# Mutations at a nanobody interface with a bacterial Rieske domain

The nanobody (VHH) covered a patch of loops and adjoining strands on a bacterial Rieske domain-containing protein, a surface that mixed ring-shaped side chains with charged ones. All structures and binding effects described here were computed, and none was tested experimentally.

Target sequence: MIERSEALRSKPVGKAAGESTVRIDLGTPSEVRARLPFCINFAGNTWRLCAVDDELVVHDAVCPHALGPLVDEPTEAEQPGQVECPWHGFRFDVRTGRSSDGRRLRLRTPPRLVEDTASGTLTLVMR

Starting nanobody: DVQLQASGGGSVQAGGSLRLSCVASQNILSFNNIGWYRQVPGSQRERVALIADDDAMYAGSVEGRFTISRDNAKNSIYLQMNNLKPEDSAVYYCRAYKGTYYWGQGTQVTVSS

Backbone model:
């Protein structure tokens, strides 16, 4: 009886499938709202949390043009939810990430803000 | 210290023109941006025009009528205001950014109908 021999090739040690999801707990909804607005470093980027018409919003805190800070809300904006980079004056809608000046610049897609039902806290999640 | 001095305001009839000037105490190219804001009593200051690098940006209400320009040799910016309307009446301020915001004193523009 001739057994068929299988040569097992060694495989490169690969990354385990699919584990790129990261999370960070921010605290209870009331604790988070009491801090607004604020920035947080998460998943290799800086993000800003703010409220627009009582809705919590997460957006990129870094201007895509020259990497200036997106932490100023212009006081004369007719629509809520605008941020302005003080370096070159570019404005973005924090909900959509789109330029408010008609330019082609866009903010990076933010992490999701979710409520963790087990702890009752707000959590940022990025895949 | 950054000092900004605005001038050139005045009274004109609707349809008229004015040119505002702002002289900086430092090289204009040392600012990240410099431009013009205006304020009507009872309202917040609003951005009218801004220069950053070689780009100019305008409020929609003034686009096509106002032109911001820069003269680096004179450390100055200008606002050419054409086809003025009564709603352009305001105190006009120049502002620059360099690590923080610097404001000039205002110059009054009054447009009568």
């Amino acid at each position: 009886m001739i057994e068929r021999s299988e040569a097992l090739r060694s495989k490169p040690v690969g990354k385990a499938a699919g584990e790129s999801t990261v999370r960070i707990d921010l605290g209870t909804p009331s604790e988070v709202r009491a801090r607004l607005p604020f920035c947080i470093n998460f998943a290799g980027n800086t993000w800003r949390l703010c409220a627009v018409d009582d809705e919590l919003v997460v957006h990129d805190a870094v201007c895509p043009h020259a990497l200036g800070p997106l932490v100023d809300e212009p006081t004369e904006a007719e629509q809520p939810g605008q941020v302005e980079c003080p370096w070159h004056g570019f404005r973005f809608d924090v909900r959509t990430g789109r330029s408010s000046d008609g330019r082609r610049l866009r903010l990076r897609t933010p992490p999701r803000l979710v409520e963790d039902t087990a702890s009752g806290t707000l959590t940022l999640v990025m895949r | 210290d950054v000092q900004l001095q605005a001038s050139g305001g005045g009274s004109v009839q609707a349809g008229g023109s004015l040119r505002l000037s702002c002289v900086a105490s430092q090289n204009i190219l040392s600012f990240n941006n410099i431009g013009w804001y205006r304020q009507v009593p009872g309202s917040q200051r609003e951005r009218v025009a801004l220069i950053a690098d070689d780009d100019a940006m305008y409020a929609g209400s003034v686009e096509g009528r106002f032109t911001i320009s820069r003269d680096n040799a004179k450390n100055s910016i200008y606002l050419q205001m054409n086809n003025l309307k009564p709603e352009d009446s305001a105190v006009y301020y120049c502002r620059a950014y360099k690590g923080t915001y610097y404001w000039g004193q205002g110059t009054q523009v009054t447009v009568s109908s």

Residues are numbered sequentially along each chain, without an antibody numbering scheme. In the starting model, the nanobody's complementarity-determining regions (CDRs) gathered around the target's P86, W87 and H88 loop. CDR1 met P86 and W87, CDR2 met H88, G89, F90 and R103, and CDR3 met P86 and D72. The framework lay against the target's T75 and E76, and its R47 formed salt bridges with target E84 and D101.

In each round, a script introduced mutations into the best design so far, called the parent, and the variant was compared with that parent.

## CDR1 and CDR2 along the target loop

Round 1 introduced N33S+M57V and gave a better predicted binder. In CDR1, S33 kept the hydrogen bonding that asparagine had made to the target backbone at P86 and W87, and it also rested against W87. In CDR2, methionine had reached target G89, F90 and R103, whereas the shorter, branched valine sat against H88 and F90.

The pose shifted as well. Nanobody Y37, Q39 and Q44 gained hydrogen bonds to target E84, E76 and R91, respectively, while N32, Q44 and E46 lost their packing against target W87, T75 and E76. Smaller side chains may have let the nanobody settle differently, but neither mutation could be credited alone. This variant became the parent.

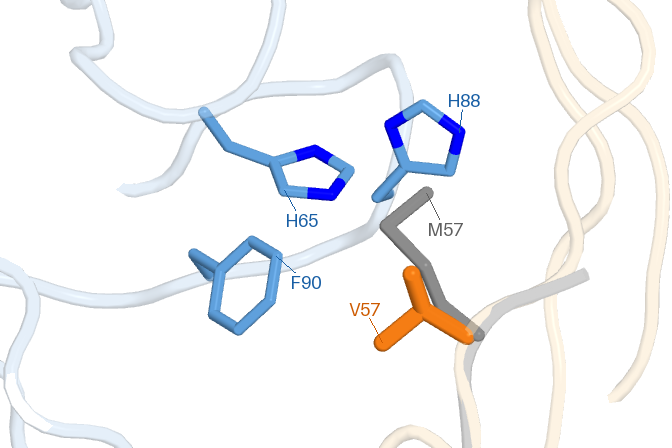
M57V near target H65, H88 and F90, with the old binder laid onto the new pose, the old side chain in gray, the new one in orange and target residues in blue. Each close-up shows one of several predicted models, with close polar atoms joined by dashes; the text counts only contacts that most of the models share.

## CDR3 and the surface around target P86

In round 2, Y97F+Y101I was computed to be strongly unfavorable. Both parent tyrosines, in CDR3, lay against target P86, and Y101 also touched and hydrogen-bonded to target D72. The mutations removed both hydroxyl groups and the ring at position 101, and the variant could not be placed reliably on the target. Losing the bond to D72 was a plausible cause, although the two changes were not separated.

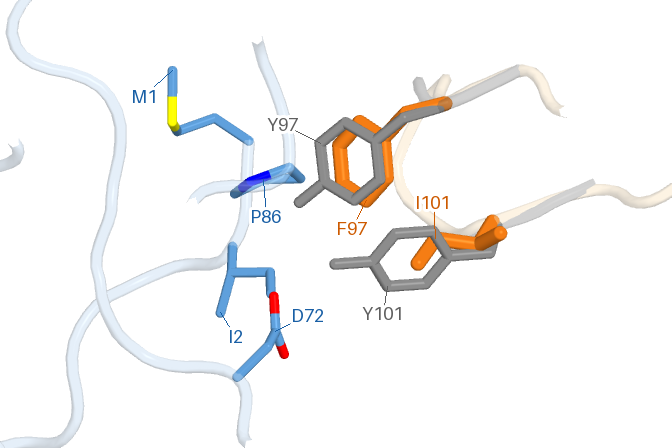
Y97F+Y101I near target D72 and P86, with the variant laid onto the parent's pose.

S33N+Y97F, in round 3, made a poorer predicted binder. N33 still bonded to the target backbone at P86 and W87 but lacked serine's packing against W87. F97 kept the contact with target P86 and added W87. The pose shifted, giving up the framework hydrogen bonds gained in round 1 and recovering the packing lost there.

That reversal, with V57 still present, suggested that position 33 influenced how the nanobody sat. Because F97 was compatible with a defined pose here, the result also cast suspicion on Y101I in round 2. Neither inference rested on a single mutation.

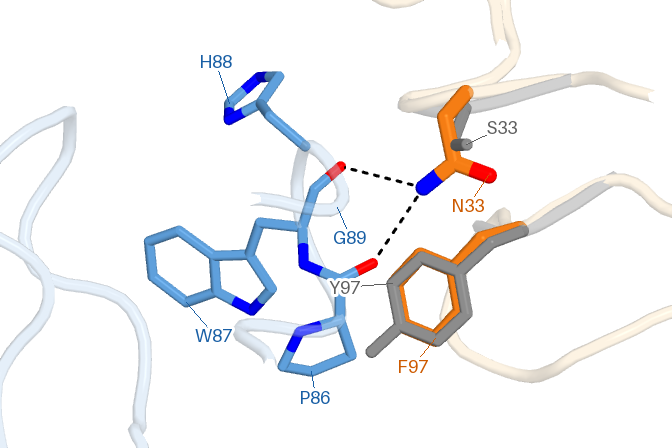
S33N+Y97F near target P86, W87 and H88, with the old binder laid onto the new pose.

Round 4 tested Y101E alone, and the change was computed to be highly unfavorable. No dependable binding geometry emerged. Tyrosine had offered a ring to target P86 and a hydrogen bond to target D72. Glutamate removed the ring and would have brought a negative charge toward that aspartate. Since uncharged isoleucine had also fared badly, albeit in a pair, the loss of tyrosine's contacts may have mattered as much as repulsion.

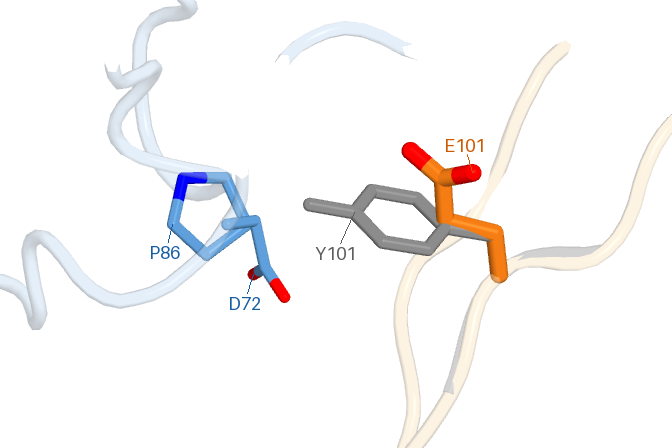
Y101E beside target D72 and P86, with the variant laid onto the parent's pose.

With Y97P, round 5 produced a much poorer predicted binder, whose position on the target was uncertain. Aromatic rings often stack well against proline, and the parent's Y97 lay against target P86. A proline in its place had far less reach and may also have distorted the CDR3 backbone.

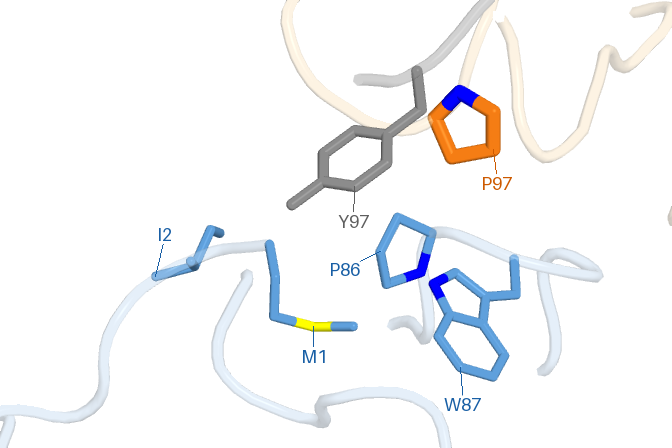
Y97P near target P86 and W87, with the variant laid onto the parent's pose.

Y97S followed in round 6 and was computed to be very unfavorable, again leaving the pose unresolved. Serine retained a hydroxyl and imposed none of proline's backbone restrictions, but it could not supply tyrosine's broad surface against target P86. The missing ring was therefore the simplest explanation for both results.

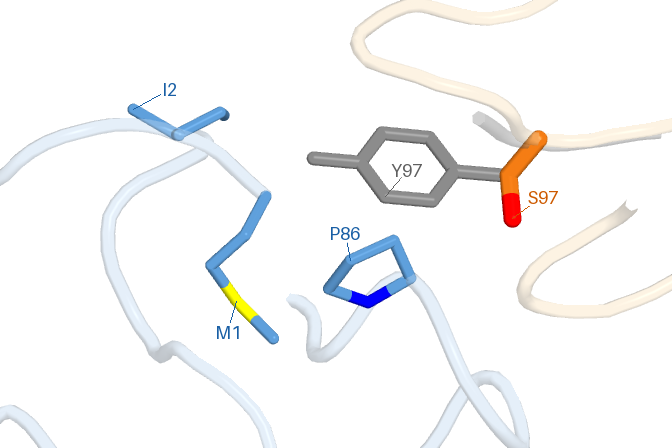
Y97S near target P86, with the variant laid onto the parent's pose.

## CDR2 around target H88

In round 7, L50N yielded a poorer predicted binder. The parent's leucine, in CDR2, rested against target H88, while the asparagine variant had no trustworthy pose. The two side chains are similar in size, so the loss probably reflected the exchange of a nonpolar surface for an amide that needed hydrogen-bond partners.

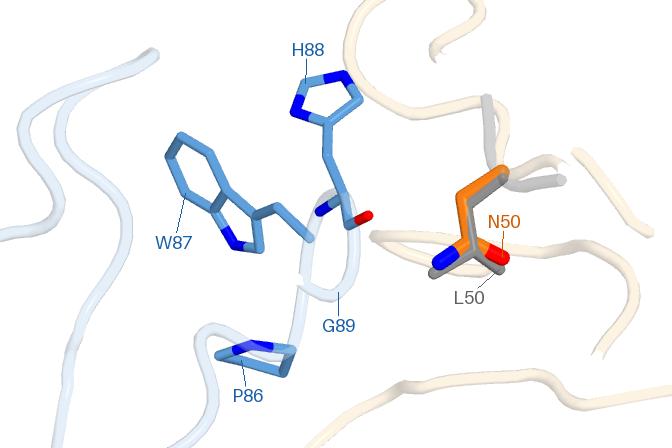
L50N near target W87, H88 and G89.

Round 8 made the CDR2 mutation A52S, which was computed to be strongly favorable. Alanine and serine both nestled against target W87 and H88, and both used their backbone to hydrogen-bond to H88. Elsewhere, nanobody Q44 lost its hydrogen bond to target R91. These contacts did not explain the large gain, and the added hydroxyl had no identified partner on the target. A52S was carried forward with N33S and M57V.

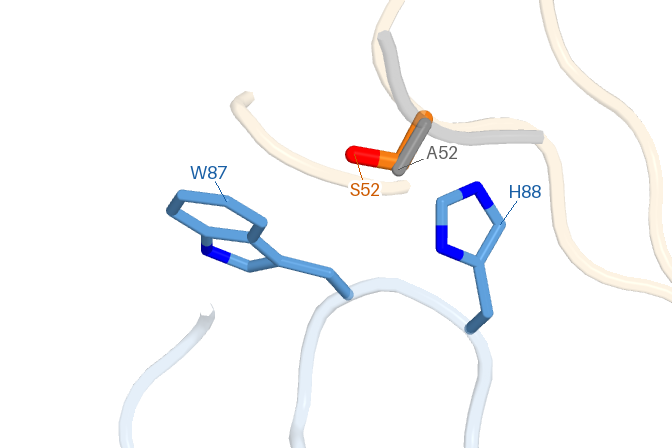
A52S beside target W87 and H88.

The V57N variant of round 9 was a far poorer predicted binder. Asparagine kept valine's contacts with target H88 and F90 and added a hydrogen bond to the H88 backbone. Nanobody Q44 regained its bond to target R91 but lost one from its own backbone to target E78. Shielding an amide from water beside two rings may have cost more than the new bond returned, a reminder that an added hydrogen bond need not improve a design.

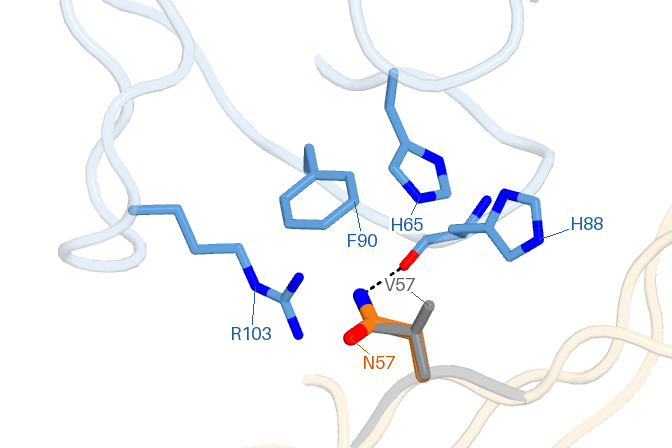
V57N among target H65, H88, F90 and R103.

## CDR1 and CDR2 on target W87 and H88

Round 10 introduced N32K, and the result was a better predicted binder. The parent's asparagine, in CDR1, only grazed target W87, whereas lysine lay against it. Lysine's long, flexible chain can cover part of a tryptophan ring while its charged tip stays in water, which may have accounted for the gain. The new parent carried N32K+N33S+A52S+M57V.

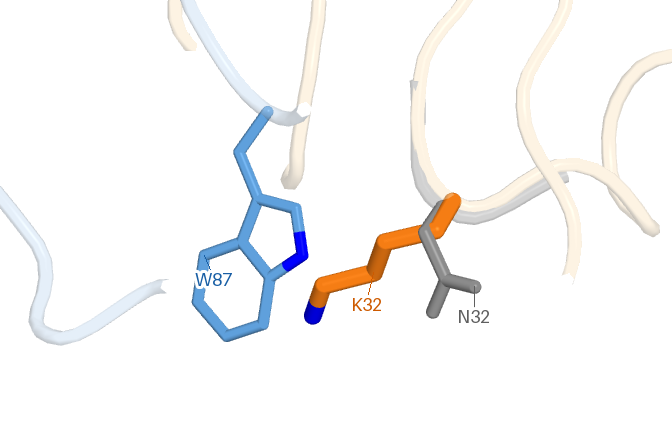
N32K beside target W87.

In round 11, S33D+Y58W was computed to be markedly unfavorable, and the complex could not be modeled with confidence. S33 had touched target W87 and bonded to the backbone at P86 and W87, while the backbone of Y58, in CDR2, had bonded to target R103. Aspartate may have been a poor partner for backbone carbonyls, since it cannot normally donate a side-chain hydrogen bond, and tryptophan may have crowded its neighbors. Their contributions could not be distinguished.

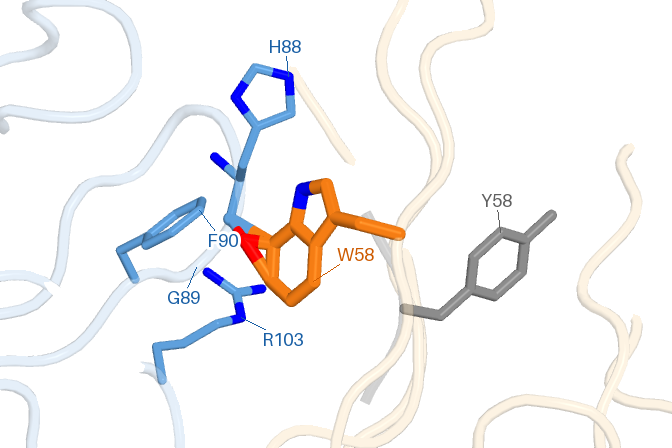
Y58W near target H88, G89, F90 and R103.

S52R made the round 12 variant a much poorer predicted binder, with no well-defined pose. Serine had fitted against target W87 and H88, with its backbone close enough to bond to H88. The long, charged arginine probably could not be accommodated at that distance.

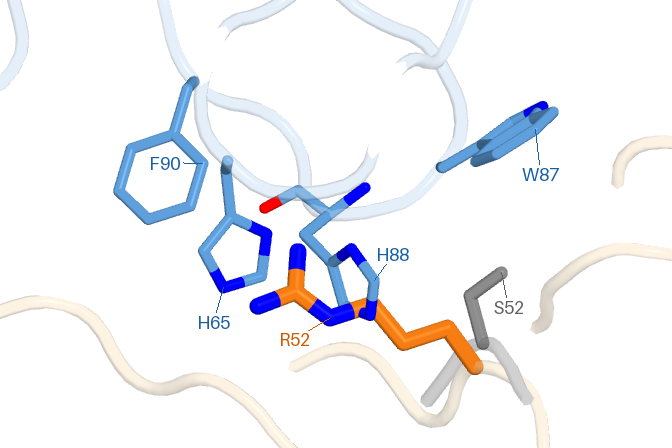
S52R near target H65, W87, H88 and F90, with the variant laid onto the parent's pose.

Round 13 combined S52L+D55E in CDR2, a pairing computed to be unfavorable. Leucine still touched target W87 and H88 but lost the backbone hydrogen bond to H88. D55 had bonded to H88 through its backbone, whereas E55 formed hydrogen bonds to target H65 and H88. Nanobody W103 also came into contact with target T75. The net loss was consistent with a preference for a small residue at position 52, although D55E may have contributed.

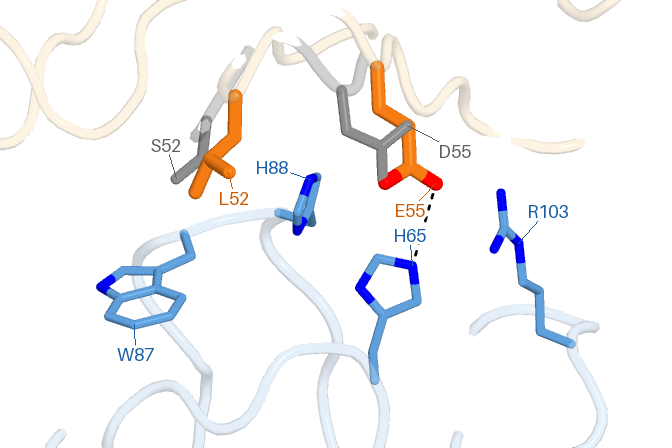
S52L+D55E near target H65, W87, H88 and R103.

Restoring the original CDR1 with K32N+S33N in round 14 gave a far poorer predicted binder. The mutations removed the lysine and serine that both lay against target W87, and no reliable pose remained. This agreed with the direction of rounds 3 and 10. The contacts did not account for its severity, however, since the starting design had adopted a pose with both asparagines.

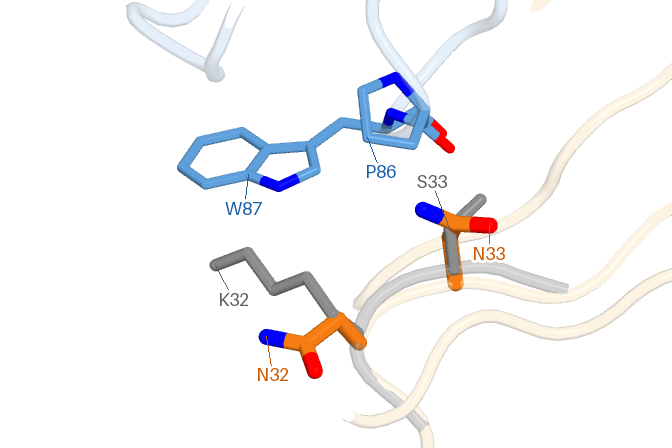
K32N+S33N beside target P86 and W87, with the variant laid onto the parent's pose.

## Side chains facing the rings of the target loop

In round 15, Y97L was computed to be highly unfavorable. In this parent, Y97 touched both P86 and W87 of the target, but leucine reached only P86. The framework also lost the backbone hydrogen bond from Q44 to target E78 and the salt bridge from E46 to target R91. Taken with the proline and serine variants, this suggested that position 97 needed a broad aromatic face and that nonpolar character alone was insufficient.

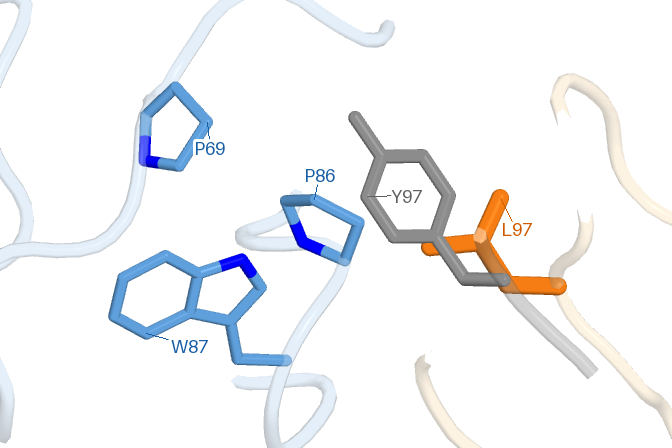
Y97L near target P69, P86 and W87.

Round 16 tested K32Y+L50W and returned a much poorer predicted binder that could not be positioned with any certainty. K32 had lain against target W87, and L50 against target H88. Both replacements were bulky and rigid, and either could have disturbed the fit around the loop.

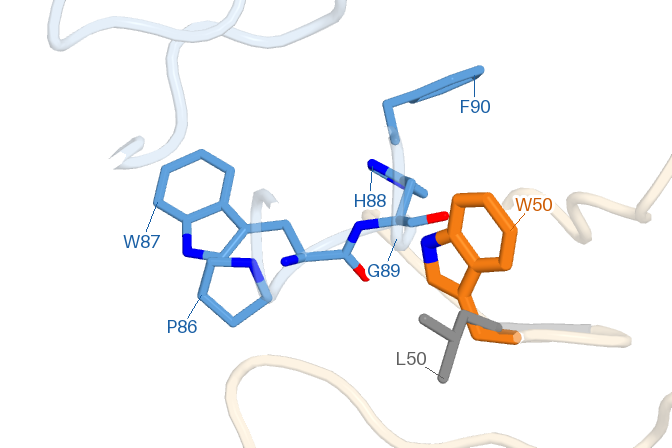
L50W near target P86, W87, H88, G89 and F90, with the variant laid onto the parent's pose.

K32F, tested alone in round 17, was computed to be strongly unfavorable. Phenylalanine lost lysine's contact with target W87 and found no consistent partner on the target. Nanobody Q44 gained contact with target E76, while E46 lost its salt bridge to target R91. A ring might have seemed a natural match for tryptophan, but lysine's reach and flexibility, and perhaps its charge, appeared to suit this site better.

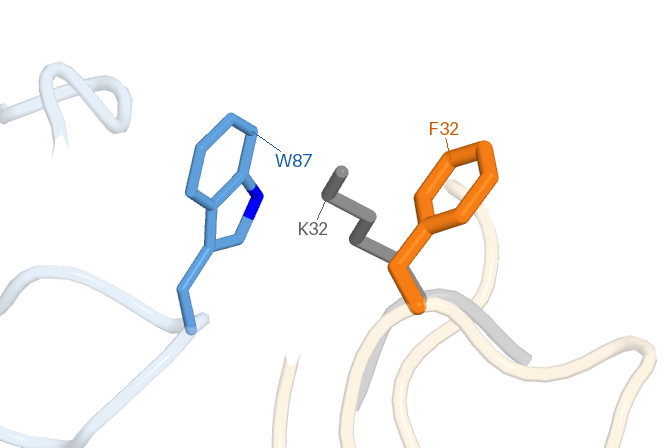
K32F near target W87.

## The whole interface

The best design was the round 10 variant, N32K+N33S+A52S+M57V. It was a far better predicted binder than the starting nanobody, and its interface was modeled with confidence.

Final nanobody: DVQLQASGGGSVQAGGSLRLSCVASQNILSFKSIGWYRQVPGSQRERVALISDDDAVYAGSVEGRFTISRDNAKNSIYLQMNNLKPEDSAVYYCRAYKGTYYWGQGTQVTVSS

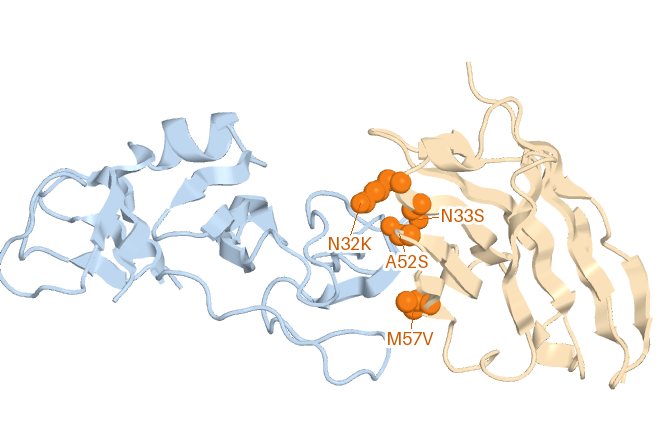
The final complex, with the target in pale blue, the nanobody in pale orange and side chains that differ from the start as orange spheres.

The predictions favored a binder that enclosed the target's P86, W87 and H88 loop with closely fitting side chains. At W87, they favored a long, flexible lysine at nanobody position 32 and a small hydrogen-bonding serine at 33. Around H88, they favored serine at 52 and moderately sized nonpolar residues at 50 and 57, leucine and valine, with the valine also meeting target F90. At P86, they favored tyrosines at 97 and 101, the first extending to target W87 and the second bonding to target D72. Support for S33, and for valine over methionine at 57, came only from paired mutations.

Polar contacts surrounded this core. Nanobody Y37, Q39 and Q44 hydrogen-bonded to target E84, E76 and E78, and E46 and R47 formed salt bridges with target R91 and D101. Nanobody R95 bonded to the backbone of target P86, and the backbones of D55 and Y58 bonded to target H88 and R103. The framework positions and R95 were not mutated, so their individual importance remained unknown.

The predictions argued against nonaromatic residues at 97, glutamate at 101, asparagine at 50 or 57, bulky side chains at 52 and aromatic rings at 32. Overall, they favored keeping the CDR3 rings against the target's proline and leaving room for CDR1 and CDR2 to sit close to its tryptophan and histidine.